A glutamate on an exposed strand, with a second glutamate and a hydrophobic patch nearby, marks this site on a bacterial glyoxalase/fosfomycin resistance/dioxygenase domain-containing protein. The binder is a nanobody. All structures and binding effects here are inferred by computation, not observed.

Target: MIIPNLLVTDIEKSLSFYRDILGMELVVLVSPQKDVSFEGNGAGAAFATLEWKNQNNKNNEAQSGGQIMLQTAQSLADELPIYSSENSPTPSGTIYFRGLSPEIILNKVPQNIIVKGPLQQWYGMNELYLRDPDGYIICVGIPIGNAPQ

Starting nanobody: QVQLQESGGGLVQAGGSLRLSCAASGHTSRIKYIGWFRQAPGKEREFVGAISTSDGSTSYADSVKDRFTISRDNAKNTVYLEMNNLKPEDTAVYYCAALRAFPPGGVGEQFYRYWGQGTQVTVSS

Predicted starting complex, target first:
């Protein structure tokens, strides 16, 4: 299992994207004082864990749940002094979330965060590329067409 | 979303054995660890041991290592704590708890979201 840890500027803004648009489940929040909670909007949080639900039981390649971590610059620098508390996110790659149809979330997605799609790719995926609040590029994709039985 | 119910507590003489059960119900597929904790009268709750639901690996507090064993029955959604060679200092209320957060290794009780109500274990001399 691999769990990405993303440097974010504001966990509340990140939750508005990952939880409220993408439908990820909030698992844990941690305050700068190391108080742990299991719910909230992320205001003032230093760290969060979110979980991707496997909500697809069709005859396609449904994903098991996965997790991502979100962490503020100050919190990350406190744990790893090689980072600066003044760092900003500088995304250079993409994260691909499988098992959610773009059409299910499209009416929640502001036009200005759509980078590409929805589109059907030559490799058999229906995809939507979004920009998160910190500039991370996120793909949401699901197999297209009639999957084998 | 997840309910946990301990059972199997009771009175036992020192040197004896006891097996506790933790039955899980509700939305259990997302649980990462089942942990056992205990609280003796006048003391803080302490970690006893945990089992990973992904690979079945176990961890134990030093005070119970080699005496206690955690196992899981996936078909029954039940975790067991087998306690052998019990000592009076093992007297406590025993709790099972469920953790969904990763990456903690199952030790930090603050990461356990769901808790059972506890079962009393009393070890007489």
């Amino acid at each position: 299992m691999i769990i990405p840890n993303l440097l974010v500027t504001d966990i509340e803004k990140s939750l508005s994207f990952y939880r409220d648009i993408l439908g990820m489940e909030l698992v844990v929040l941690v305050s700068p004082q190391k108080d742990v909670s299991f719910e909230g909007n992320g205001a003032g949080a230093a760290f969060a864990t979110l979980e991707w639900k496997n909500q697809n039981n069709k005859n396609n390649e449904a994903q098991s749940g996965g997790q991502i971590m979100l962490q503020t610059a100050q919190s990350l620098a406190d744990e790893l002094p090689i980072y600066s508390s003044e760092n900003s996110p500088t995304p250079s790659g993409t994260i691909y979330f499988r098992g959610l149809s773009p059409e299910i979330i499209l009416n929640k997605v502001p036009q200005n965060i759509i980078v590409k799609g929805p589109l059907q790719q030559w490799y058999g995926m229906n995809e939507l590329y979004l920009r998160d609040p910190d500039g991370y590029i996120i793909c949401v994709g699901i197999p297209i067409g009639n999957a084998p039985q | 979303q997840v309910q946990l119910q301990e059972s199997g507590g009771g009175l036992v003489q020192a040197g004896g054995s006891l097996r506790l059960s933790c039955a899980a119900s509700g939305h259990t597929s997302r649980i990462k660890y089942i942990g056992w904790f205990r609280q003796a009268p006048g003391k803080e709750r302490e970690f006893v041991g945990a089992i990973s639901t992904s690979d079945g690996s176990t961890s134990y507090a030093d005070s119970v290592k080699d005496r206690f064993t955690i196992s899981r029955d996936n078909a029954k959604n039940t975790v067991y704590l087998e306690m052998n060679n019990l000592k009076p200092e093992d007297t406590a209320v025993y709790y099972c708890a469920a953790l969904r957060a990763f990456p903690p290794g199952g030790v930090g009780e603050q990461f356990y979201r769901y808790w059972g109500q506890g079962t009393q274990v009393t070890v007489s001399s």

That glutamate is the target's Glu51, and its neighbour is Glu25. Numbering is sequential along each chain, not an antibody scheme. Binder positions 30 and 32 lie in CDR1, and the other edited positions in CDR3. Each design is compared with the incumbent, the best so far.

Q: Binder Arg30 and Arg100 both form salt bridges with target Glu25 and Glu51, while binder Phe102 rests on target Ile3. What do R30Y, R100F and F102L do together?

A: Predicted binding is far weaker, and no reliable pose emerges. Losing both arginines may be too costly, but no edit can be blamed individually.

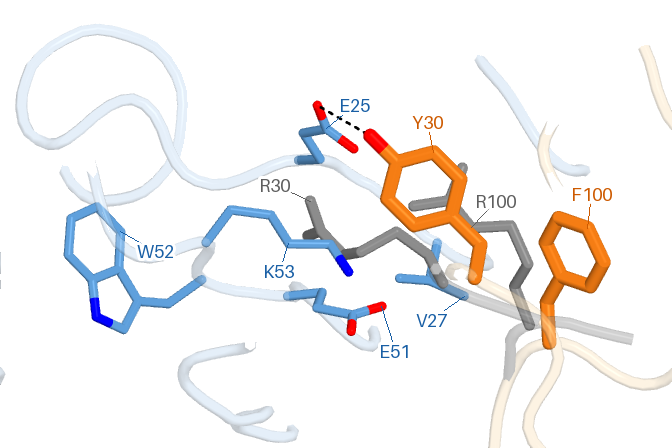
R30Y and R100F near target Glu25, Glu51 and Lys53, with old side chains gray, new ones orange and target residues blue. Each close-up shows one of several predicted models, with close polar atoms joined by dashes; only those that persist from model to model count as bonds in the text.

Q: Besides touching Ile3, binder Phe102 makes a backbone hydrogen bond to target Gln67. What about F102Y?

A: It is predicted to improve binding and becomes the incumbent. Tyrosine keeps both contacts, lies against target Met1 and Gln67, and adds a backbone hydrogen bond with Thr49. A ring with a polar tip probably suits this partly polar surface.

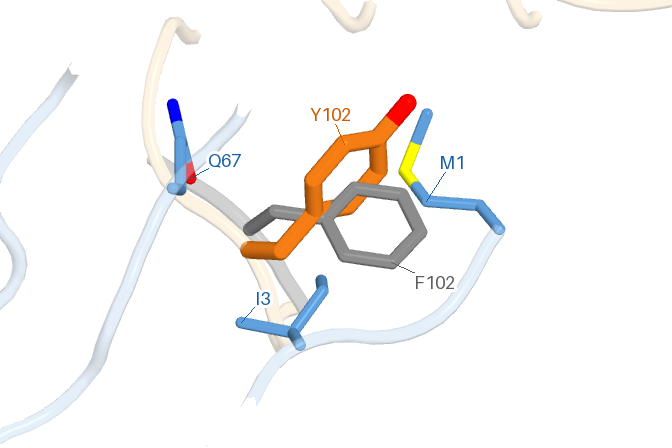
F102Y beside target Met1, Ile3 and Gln67.

Q: Binder Phe111 sits against target Val36. How does F111L fare?

A: Predicted binding is about the same, so phenylalanine stays. Leucine also reaches Val36, suggesting that this contact needs no aromatic ring.

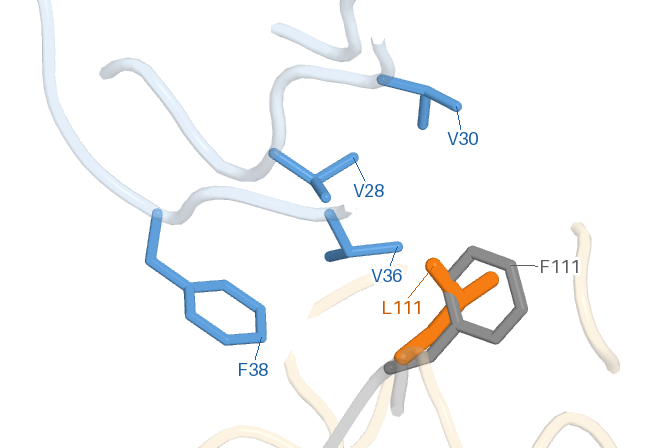
F111L among target Val28, Val30, Val36 and Phe38.

Q: Binder Lys32 pairs with target Glu51, Tyr102 covers Met1, Ile3 and Gln67, and Arg113 leans on Phe38. What follows from K32E, Y102K and R113Y?

A: They are expected to hurt greatly, and the complex cannot be placed with confidence. Repulsion from Glu51 and loss of the ring at 102 are both plausible causes.

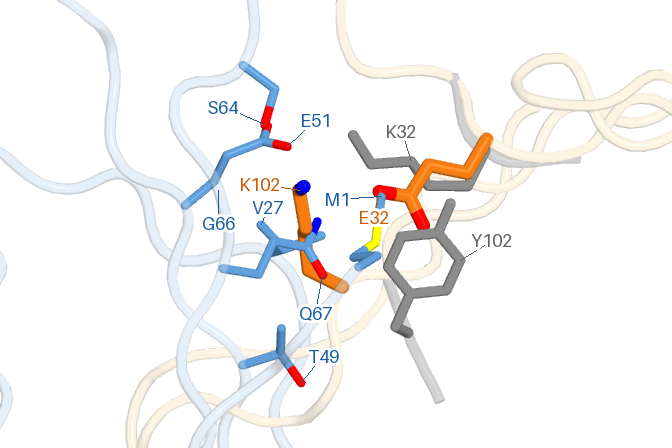
Y102K and K32E, overlaid on the earlier pose, near target Met1, Glu51 and Gln67.

Q: Binder Arg100 bridges to target Glu25 and Glu51 and has a backbone hydrogen bond to Gln67. What happens with R100L?

A: Predicted binding is stronger, making this the incumbent. The salt bridges go, the backbone bond remains, and binder Pro104 replaces Pro103 against target Met69. Perhaps the arginine, with Arg30 and Lys32 already serving those glutamates, did not repay the cost of shedding its water.

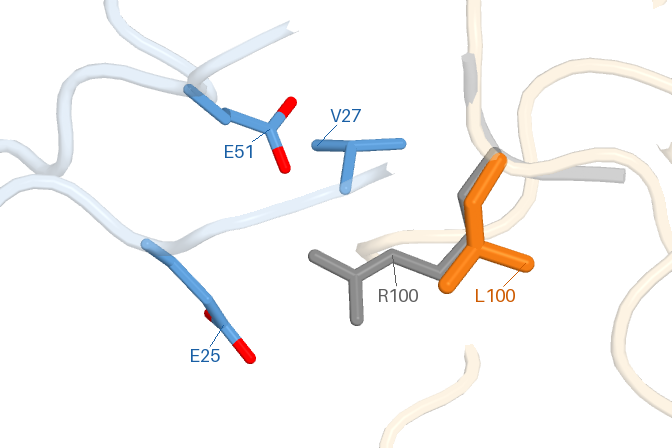
R100L near target Glu25, Val27 and Glu51.

Q: Binder Arg30 now pairs with target Glu25. What does the charge reversal R30D do?

A: Predicted binding hardly changes, and arginine is retained. Aspartate sits near the like-charged Glu25 but pairs with target Lys53. Between opposite charges, either sign apparently finds a partner.

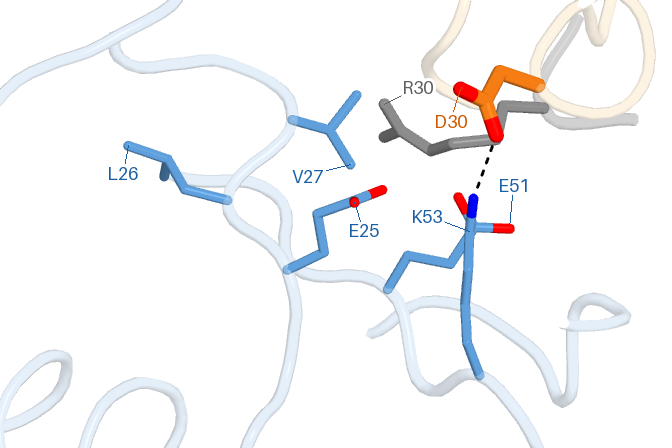
R30D near target Glu25, Glu51 and Lys53.

Q: Binder Leu99 has no lasting contact with the target. What comes of L99Q?

A: It is predicted to impair binding and is set aside. Glutamine makes no lasting contact either, but binder Tyr102 loses its packing on target Gln67, Ala101 settles on Val27 and Val28, and Pro103 retakes Met69 from Pro104. The effect probably travels through loop shape.

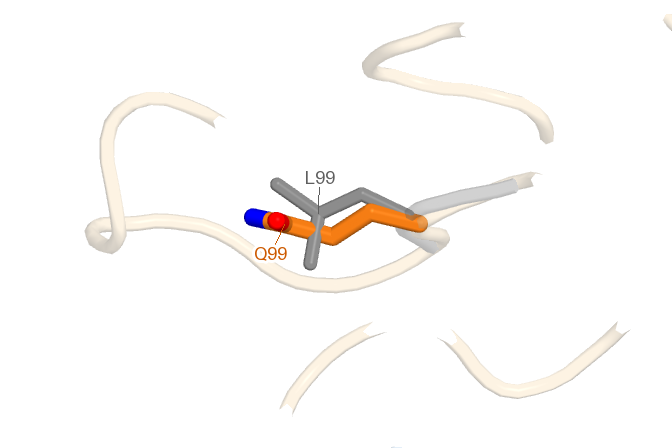
L99Q, with no target residue close enough to draw.

Q: Binder Pro103 also lacks a steady partner. How about P103T?

A: The prediction is essentially level, and the incumbent stands. Threonine grazes target Ile3, Thr49 and Met69, while binder Pro104 leaves Met69, possibly an even trade.

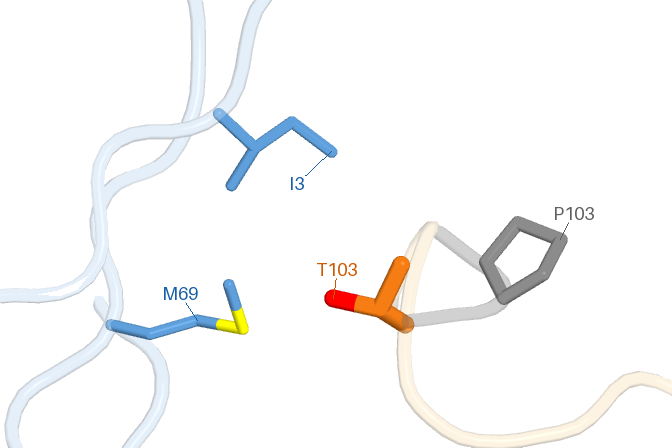
P103T near target Ile3 and Met69.

Q: Binder Gln110 rests on target Val36, while Leu99 and Pro103 hold nothing steadily. What if L99Q, P103T and Q110K come together?

A: The combination is expected to help, and all three edits carry forward. Lys110 keeps Val36 and hydrogen-bonds to the backbone of target Lys34. Gln99 stays out of contact, Thr103 brushes Ile3, and Pro104 leaves Met69. Lysine is a tempting explanation, but it is never tested alone, and the edits may cooperate.

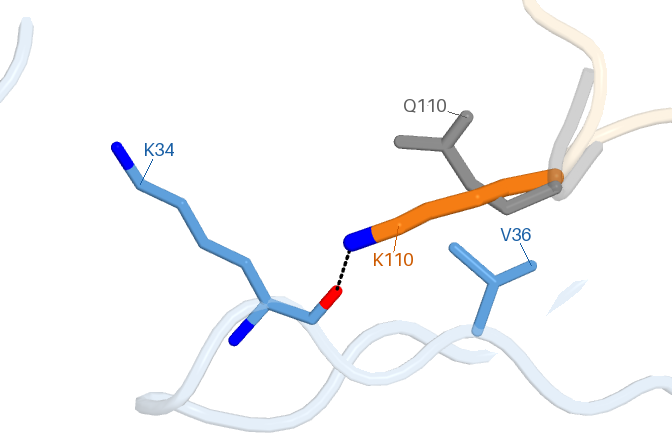
Q110K beside target Lys34 and Val36.

Q: Binder Arg30 pairs with target Glu25 near the like-charged Lys53, Lys32 pairs with Glu51, and Arg113 touches Phe38. How do R30Y, K32N and R113F fare?

A: Predicted binding is much weaker, with no dependable pose. Removing both CDR1 salt bridges is a likely cause, though the edit at 113 may contribute.

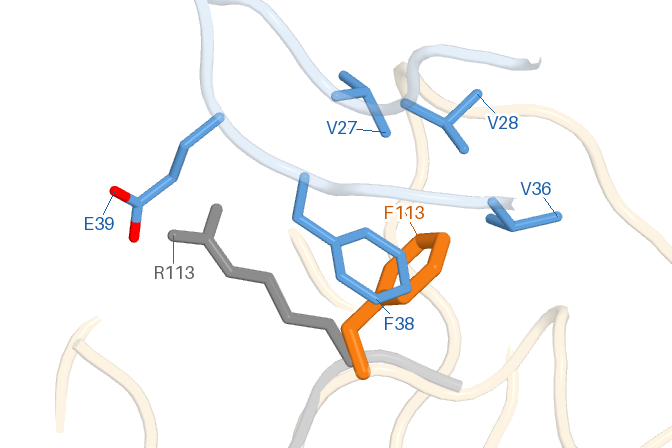
R113F, overlaid on the earlier pose, near target Val36, Phe38 and Glu39.

Q: Binder Arg30 holds target Glu25, Leu100 bonds through backbone to Gln67, and Arg113 meets Phe38. What about R30Y, L100R and R113K?

A: This design is predicted to impair binding and is dropped. Tyr30 spreads over target Glu51, Lys53 and Ala62 to Ser64, hydrogen-bonding to Ala62's backbone. Arg100 regains both glutamates and Lys113 keeps Phe38, but binder Tyr102 loses its backbone bond to Gln67. The result fits the earlier preference for Leu100 without isolating it.

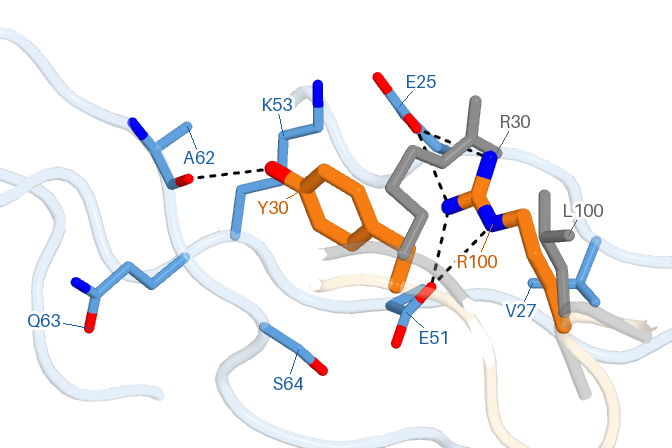
R30Y and L100R near target Glu25, Glu51, Lys53 and Ala62.

Q: Binder Lys32 forms a salt bridge with target Glu51. What does K32S do alone?

A: It is expected to hurt badly, so lysine stays. Short, neutral serine finds no steady partner. This single edit points to the bridge as an anchor, consistent with both earlier designs that replaced Lys32.

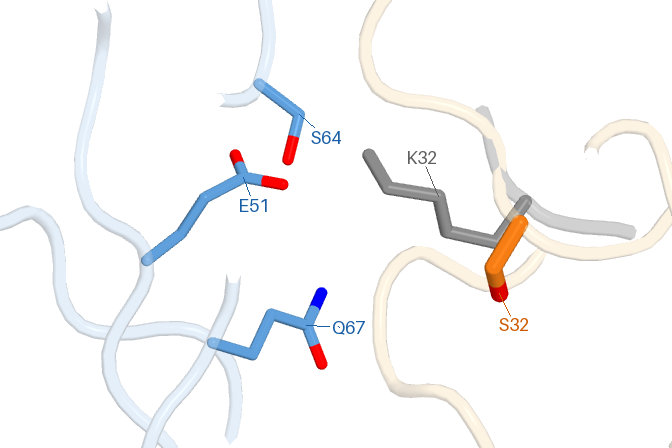
K32S near target Glu51, Ser64 and Gln67.

Q: Binder Gly108 makes no sustained target contact. What is the effect of G108D?

A: Predicted binding is stronger, and this becomes the incumbent. Aspartate makes no sustained contact either, and binder Lys110 loses its hydrogen bond to target Lys34. The contacts do not explain the gain.

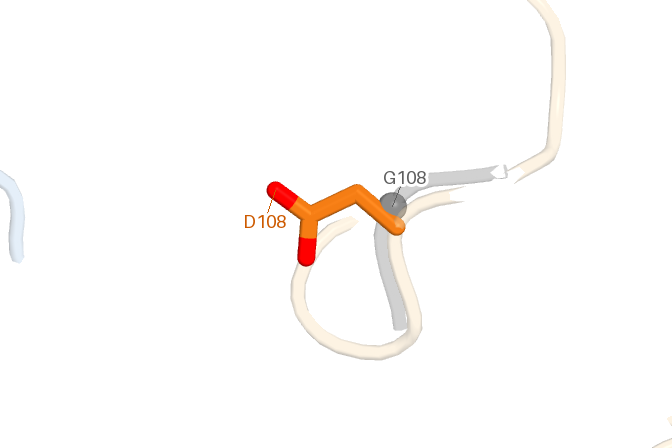
G108D, with no target residue near enough to show.

Q: Binder Leu100 keeps its backbone bond to target Gln67, Ala101 skims Val27, Thr49 and Gln67, and Arg113 lies on Phe38. What do L100R, A101T and R113I bring?

A: They are predicted to impair binding and are not kept. Arg100 recovers its salt bridges and touches target Val27, Thr101 presses on Val27, Val28 and Thr49, and Ile113 keeps Phe38. Returning arginine or crowding position 101 could each be responsible.

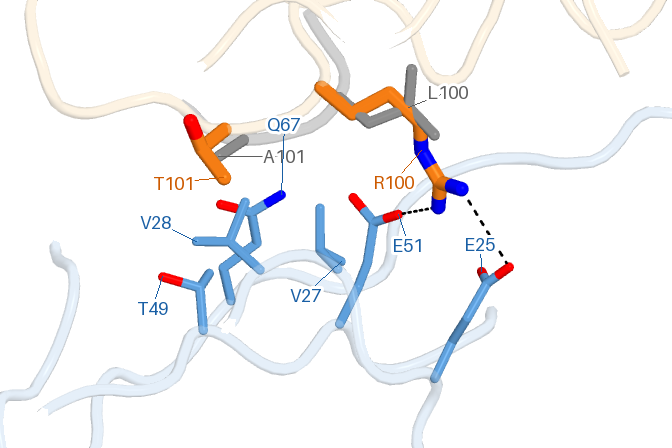
L100R and A101T near target Glu25, Val27, Thr49 and Glu51.

Q: Binder Ala101 only lightly meets target Val27, Thr49 and Gln67. What about A101V alone?

A: Predicted binding is weaker, and alanine stays. Valine, like threonine, contacts target Val27, Val28 and Thr49. A branched side chain may wedge the loop out of its preferred position.

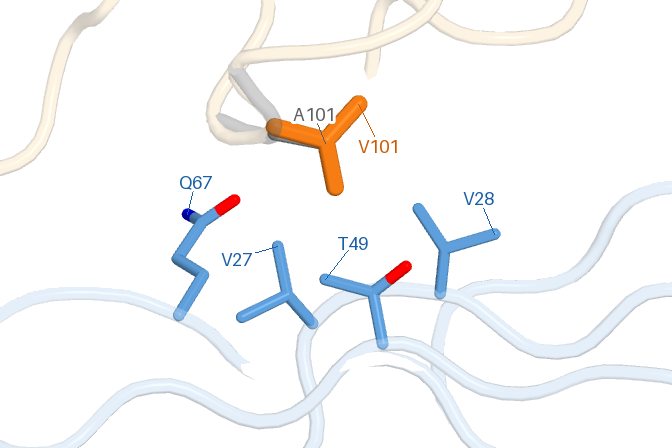
A101V among target Val27, Val28, Thr49 and Gln67.

The best design overall carries L99Q, R100L, F102Y, P103T, G108D and Q110K. Its interface is confidently modelled, and its predicted binding is far stronger than the starting nanobody's.

Final nanobody: QVQLQESGGGLVQAGGSLRLSCAASGHTSRIKYIGWFRQAPGKEREFVGAISTSDGSTSYADSVKDRFTISRDNAKNTVYLEMNNLKPEDTAVYYCAAQLAYTPGGVDEKFYRYWGQGTQVTVSS

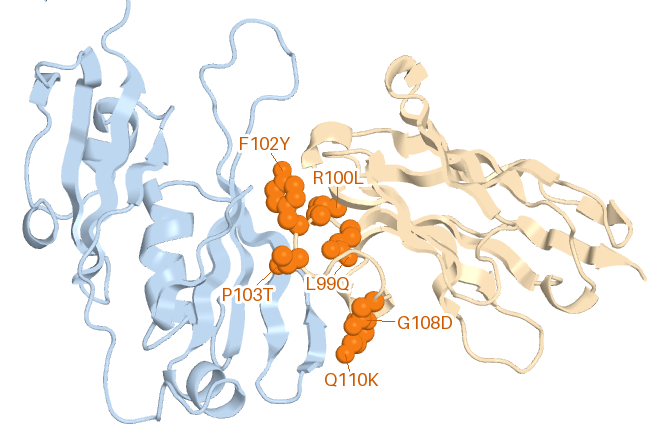
The final complex, with the target pale blue, the binder pale orange and changed side chains as orange spheres.

What does this target want? The predictions favor lysine at binder position 32 to pair with target Glu51, and tyrosine at 102 against Met1, Ile3 and Gln67. They prefer leucine to arginine at 100, where a backbone bond to Gln67 persists. Binder Lys110 and Phe111 cover the target's valine patch around Val36, with leucine also tolerated at 111. Arg113 meets target Phe38, though its replacements are never tested alone, and position 30 accepts either charge. Asp108 is favored for unclear reasons, and Gln99 only alongside Thr103 and Lys110.

The predictions argue against removing the charge at 32, putting branched side chains at 101, or assuming that more contacts make a better binder.